The target is the ribosomal silencing factor RsfS from Actinomycetes.

Target sequence: MAVSDTVLSAVHVAAKAAADKLSEDIVAIDVSSRLPFADAFLLASADTDRQVKAVVSAVEDELREAGFSVQRREGLEAATWVAVEADGLMVHVFQPEERHYYGLERLWKDCPRIDISADIQTAPAAVTA

Starting minibinder: MIYILIEKLKEIREKLSDENYQRIKRLGKEKAKEKGLSPSDLFMDVLLEYPDNPDKILEFLEQ

In silico complex, binder last:
Amino acid sequence: MAVSDTVLSAVHVAAKAAADKLSEDIVAIDVSSRLPFADAFLLASADTDRQVKAVVSAVEDELREAGFSVQRREGLEAATWVAVEADGLMVHVFQPEERHYYGLERLWKDCPRIDISADIQTAPAAVTA
Amino acid sequence: MIYILIEKLKEIREKLSDENYQRIKRLGKEKAKEKGLSPSDLFMDVLLEYPDNPDKILEFLEQ
């Protein structure tokens, strides 16, 4: 089954949360044709363990507020790579060296990207308030 | 552990027809819900039992 509207909504929520916490290189990938346990990955980078934890916390909080279940989290103590599982979305927050080392994006080169430009490019300069 | 799960299931995906992949994905989600597990937890358990056997994985999920 392709990525549902529900999972797409979770992707957008998580991408906005990650961008709000100033994570970098935010990429969303439709992995639904490649992995049986997830439909979408969201990848983000943060420079320090504290920023990784802040990004993870914000992502989890916003997903829960939007009605999604955070079912699993791995790697939070070291905060070099944290994986958060929520309702078919897996969010991966890395420090840059770990992201390069594991190379998840390379594994999914043939997978469609999910357009999150509105989530990360809705900058304050485009103010709607 | 998530990295190992990703790598093993990516390898298994390459051995599967699109049809069998979709069956594994659908049945896995159903089985995880039945057992009160997240999908990643379910597939970790499946791989511990049947690490390189797509046919056994399908058979287990179809129970």

All structures and effects described here are computed, and none was measured in an experiment.

## Step 1

Problem: What does L5P+K10Y+K25R+F43M do to the starting design, our first template? Binder L5 rests on target F37, K10 on target L107 and W108 near R34, and F43 on target P36 and F37. Binder K25 pairs with target D39 and hydrogen-bonds to the backbone of L35 and A38.

Solution: Predicted binding is weaker, so the template stays. R25 and M43 preserve the old contacts, but Y10 touches only target R34, P5 leaves F37, and the binder's first residues lose their backbone bonds to target E74. Proline may disturb the first helix, though no single edit can be blamed.

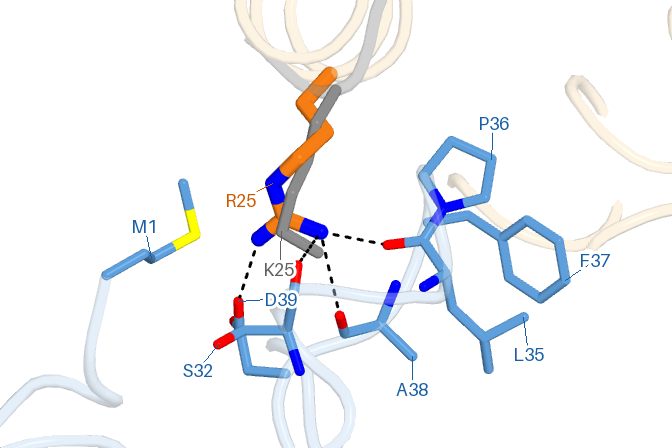
K25R near target S32, L35, A38 and D39, with the old side chain gray, the new one orange and target residues blue. In every panel, a dashed line is a polar contact in that particular model; the description keeps to bonds found in a majority of the models.

## Step 2

Problem: Binder F43, in the third helix, lies against target P36 and F37. Can F43L fill the same role?

Solution: The variant is far inferior by the score and cannot be placed reliably on the target. Leucine is also hydrophobic, so the site probably needs the size or flat shape of the ring.

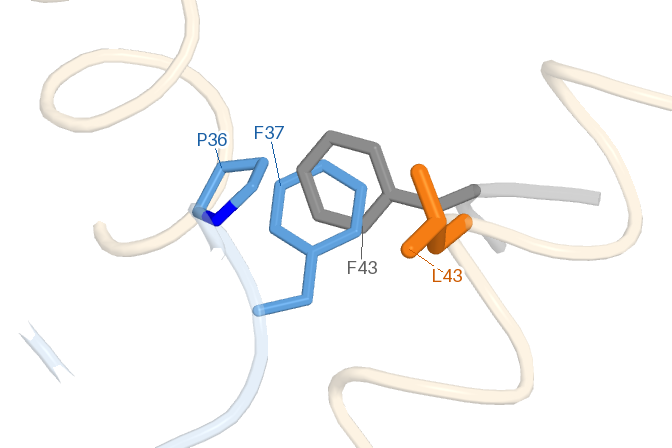
F43L with target P36 and F37.

## Step 3

Problem: How does L9I+Y21F fare? Binder L9 touches target P36 and F37, while Y21 lies along the target's S32–P36 loop and hydrogen-bonds to its backbone.

Solution: The pair is predicted to be harmless, with no gain to carry forward. I9 adds a contact with target L35. F21 loses the hydrogen bonds but still covers most of the loop, which may be what matters.

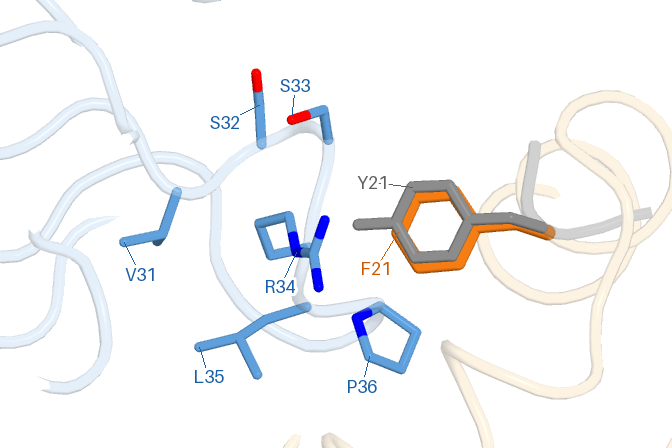
Y21F beside target S32 through P36.

## Step 4

Problem: Binder M1 makes a backbone bond to target E74, and Y3 sits against target W81, Y102 and L104. Binder K10 touches target L107 and W108, and R13 reaches target S33 and R34. What follows from M1I+Y3K+K10S+R13Y?

Solution: These edits are expected to reduce affinity sharply, and no dependable binding mode emerges. Putting lysine against the hydrophobic patch that held Y3 is one plausible cause, but the edits cannot be separated.

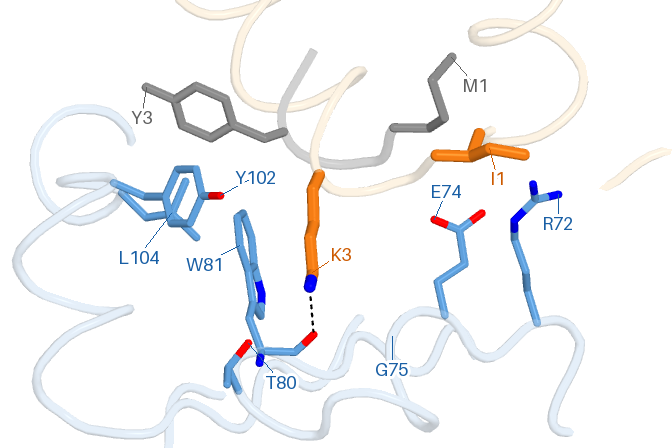
Y3K and M1I near target E74, W81, Y102 and L104.

## Step 5

Problem: What happens with Y21F alone, which removes the hydroxyl that bonds to the backbone of target S32, R34 and L35?

Solution: Predicted binding is about the same, and the template retains tyrosine. F21 touches the whole stretch from target S32 to P36, suggesting that the ring does most of the work.

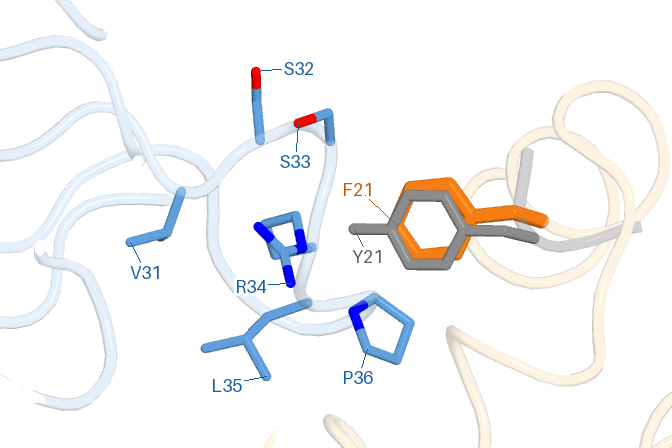
Y21F along the target loop from V31 to P36.

## Step 6

Problem: Binder N20 has no steady partner, Y21 lines the target loop, Q22 grazes target M1, and S40 touches target F37 and bonds to E85. What is the effect of N20D+Y21F+Q22E+S40T?

Solution: The score rates the variant level with the template, which stands. D20 stays off the target, F21 covers the loop, and E22 settles against target M1. T40 trades target F37 for R72 but keeps the bonds to E85, which may explain the tolerance.

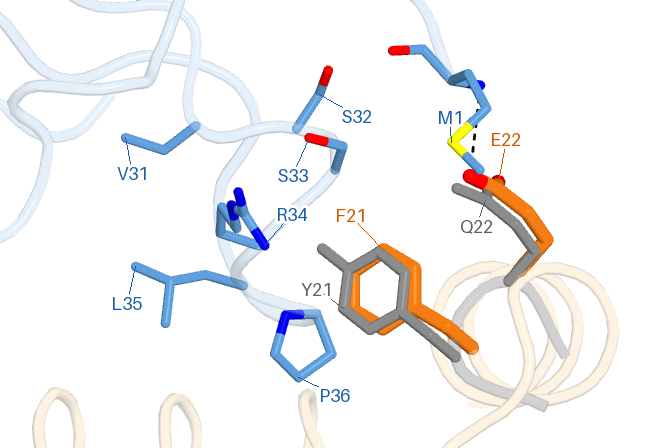
Y21F and Q22E near target M1 and S32 through P36.

## Step 7

Problem: Binder L9, in the first helix, presses on target P36 and F37. What does shortening it with L9A do?

Solution: L9A is predicted to be helpful and enters the template. Alanine still reaches both residues, while binder I2 loses target F37 and Y3 loses target L104. The contacts do not explain the gain, although a smaller side chain might let the helix sit more comfortably against the loop.

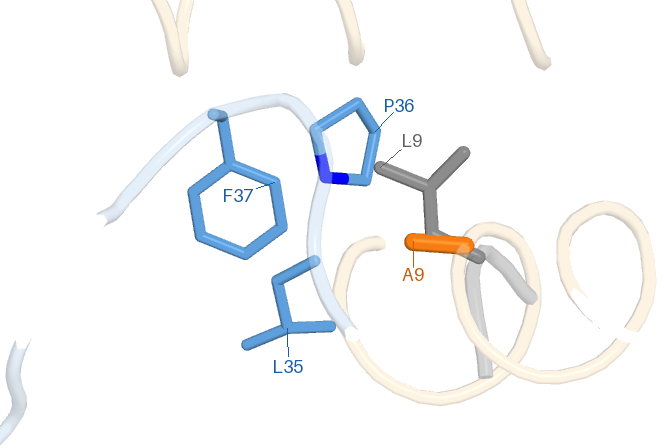
L9A beside target L35, P36 and F37.

## Step 8

Problem: Binder R13 lies against target R34 and hydrogen-bonds to the backbone of S33. How does the uncharged R13Q compare?

Solution: It is inferior by the score and is dropped. Q13 still touches target R34 but misses the S33 backbone, and binder Y21 loses contact with target S32. Arginine's reach probably helps secure this loop, even beside another arginine.

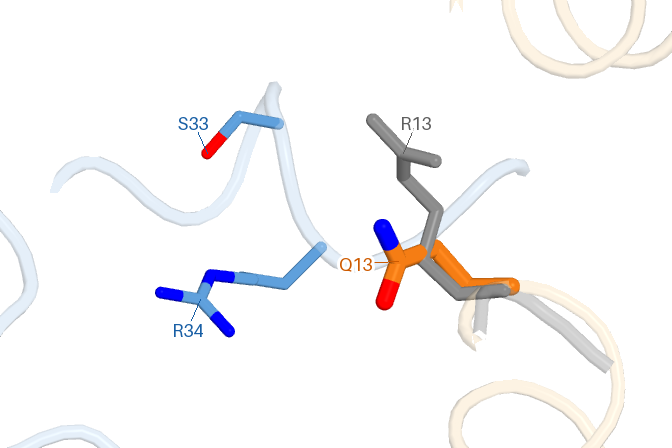
R13Q with target S33 and R34.

## Step 9

Problem: Binder E7 only brushes target L107. Does E7N matter?

Solution: Affinity is expected to stay about the same, so E7 remains. N7 has no lasting target contact, consistent with a position at the edge of the interface.

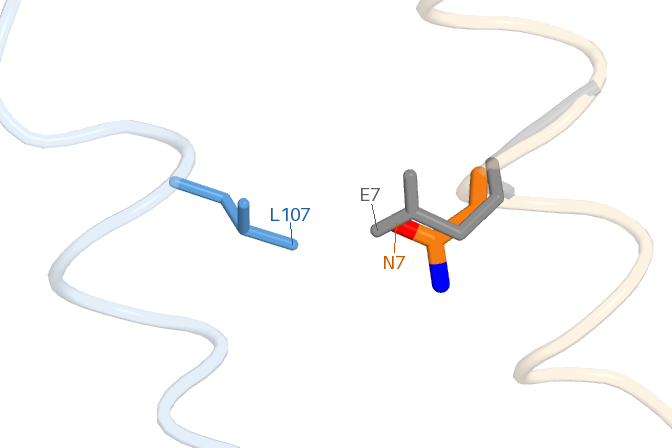
E7N near target L107.

## Step 10

Problem: In the template, binder K10 touches target W108, R13 and Y21 bond to the S32–P36 loop, and Q22 grazes target M1. What comes of the all-aromatic set K10F+R13W+Y21F+Q22F?

Solution: The set is predicted to be harmful and is not kept. F10 touches target L107 and W108, W13 shifts to P36, and F22 meets M1 and S33. However, the backbone bonds from binder positions 13 and 21 vanish, and A9 loses target P36 and F37. The added bulk may unseat the helix, though the cause is not isolated.

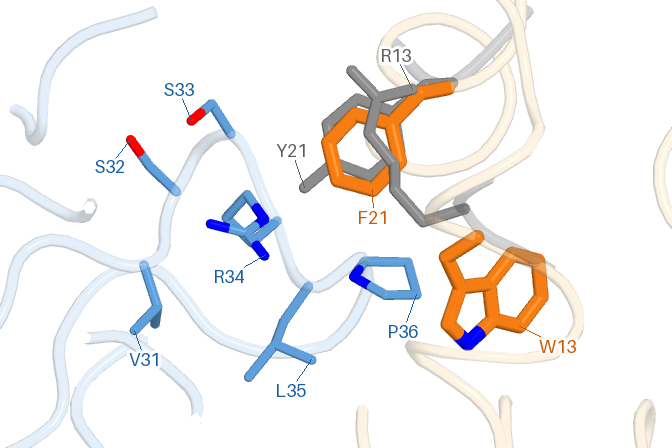
Y21F and R13W beside target S32 through P36.

## Step 11

Problem: Binder L5 rests on target F37. What does the larger ring of L5W bring?

Solution: Predicted binding is weaker, and leucine stays. W5 hardly reaches F37, and binder I2 loses its backbone bond to target E74. The rigid ring probably fits this spot poorly.

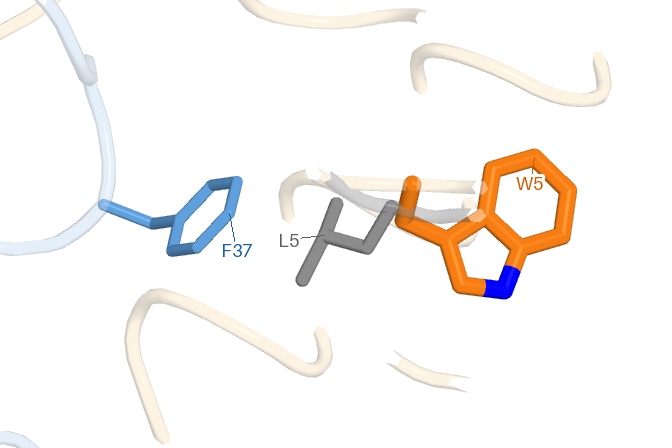
L5W near target F37.

## Step 12

Problem: How does F43P fare, with proline replacing the ring that meets target P36 and F37?

Solution: A large drop in affinity is expected, and the variant has no trustworthy placement. Proline removes the aromatic surface and may also distort the third helix.

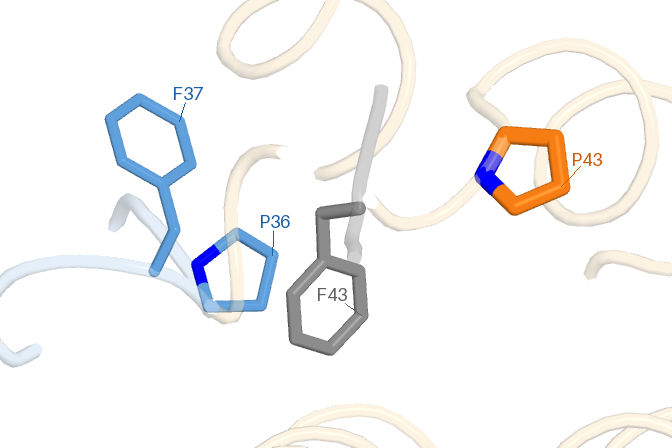
F43P laid onto the template's pose, with target P36 and F37.

## Step 13

Problem: Binder S38, just before the third helix, hydrogen-bonds to target E85, and binder P39 touches target F37. What does S38N+P39H change?

Solution: This pair is far inferior by the score and is set aside. N38 bonds to target Q71 instead of E85, and H39 still touches F37, but binder S40 and D41 lose their bonds to target R72. Serine and proline suit the start of a helix, so replacing them may shift this segment.

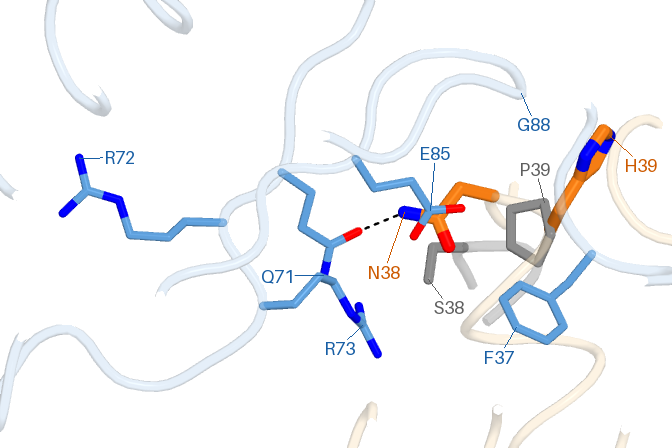
S38N and P39H near target F37, Q71, R72 and E85.

## Step 14

Problem: Binder D41 forms a salt bridge with target R72, while M44, a helical turn later, has no steady contact. What is the result of D41K+M44E?

Solution: The pair is expected to enhance affinity, and both edits join the template. E44 takes over the salt bridge, despite lying near target E74. K41 lies against target R72, and binder S40 gains a backbone bond to it. The acid may be better placed at 44, though neither edit is tested alone.

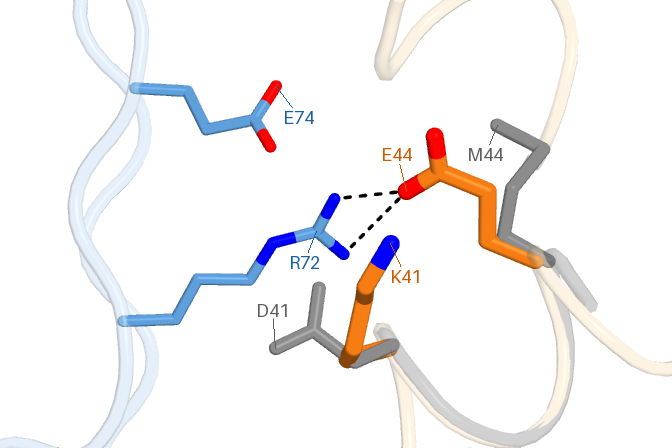
D41K and M44E with target R72 and E74.

## Step 15

Problem: Binder M1 skims target E74, W81 and Y102, and I2 sits on target W81, A83 and M90. Binder L5 touches target F37, and Q22 has no steady partner. How does M1N+I2R+L5R+Q22E compare?

Solution: The variant is superior by the score and becomes the template. R2 lies along target E74 and W81 and bonds to their backbone, while R5 forms a salt bridge with E74 despite nearby R72. N1 only skims target Y102, and E22 touches target M1. Long, flexible, positive side chains plausibly suit the area around E74, but the credit belongs to the set.

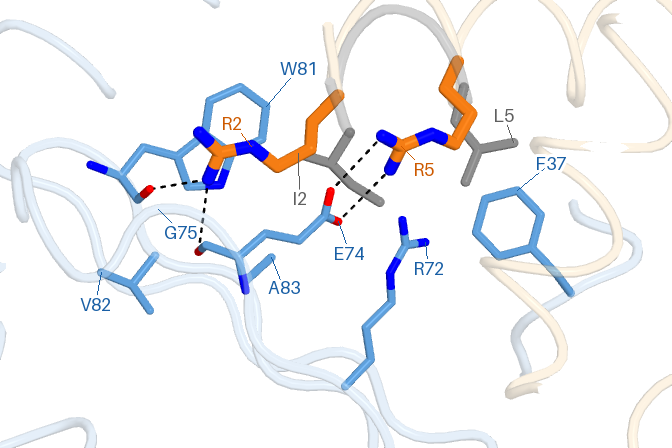
I2R and L5R near target F37, R72, E74 and W81.

## Step 16

Problem: Binder F43 still lies against target P36 and F37. What does F43K do there?

Solution: Predicted binding is much weaker, so the template is unchanged. K43 touches both residues and bonds to the P36 backbone, but binder A9, Y21 and K25 each lose part of their hold on that loop. A flexible, charged chain seems a poor substitute for the ring.

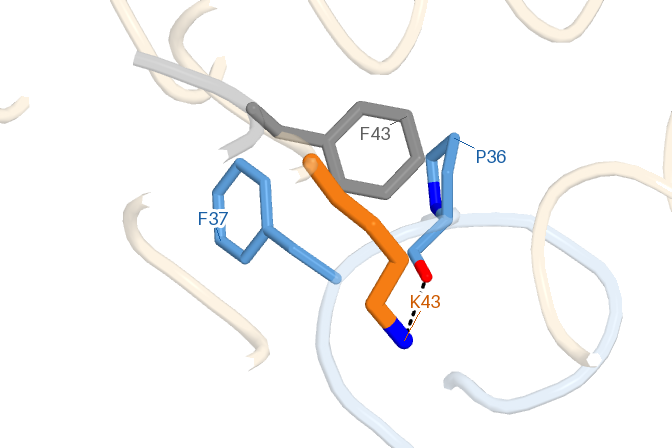
F43K with target P36 and F37.

## What the target favors

The best design is the template from step 15, which is far superior to the start by the score and has a confidently predicted interface. It carries M1N+I2R+L5R+L9A+Q22E+D41K+M44E.

Final sequence: NRYIRIEKAKEIREKLSDENYERIKRLGKEKAKEKGLSPSKLFEDVLLEYPDNPDKILEFLEQ

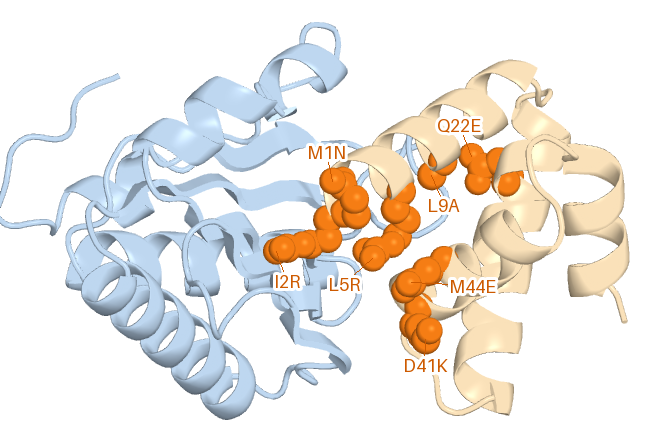
The final complex, with the target pale blue, the binder pale orange and the side chains that differ from the start as orange spheres.

The predictions favor a binder that surrounds target P36 and F37 with phenylalanine at 43, a small alanine at 9 and proline at 39. Along the adjoining target loop, they favor arginine at binder position 13 and an aromatic ring at 21, whose hydroxyl is optional. Binder K25 pairs with target D39, and Y3, I6 and K10 cover the hydrophobic surface from target W81 to W108, though none of these is tested alone.

On the target's strands, the preferred pattern is arginines at binder positions 2 and 5 toward E74, glutamate at 44 with lysine at 41 toward R72, and small hydroxyl side chains at 38 and 40 toward E85. This evidence comes from combined edits.

The predictions weigh most heavily against leucine, proline or lysine at binder position 43, against S38N+P39H, and against M1I+Y3K+K10S+R13Y. They also discourage glutamine at 13, tryptophan at 5, and crowding positions 10, 13 and 22 together with aromatic rings.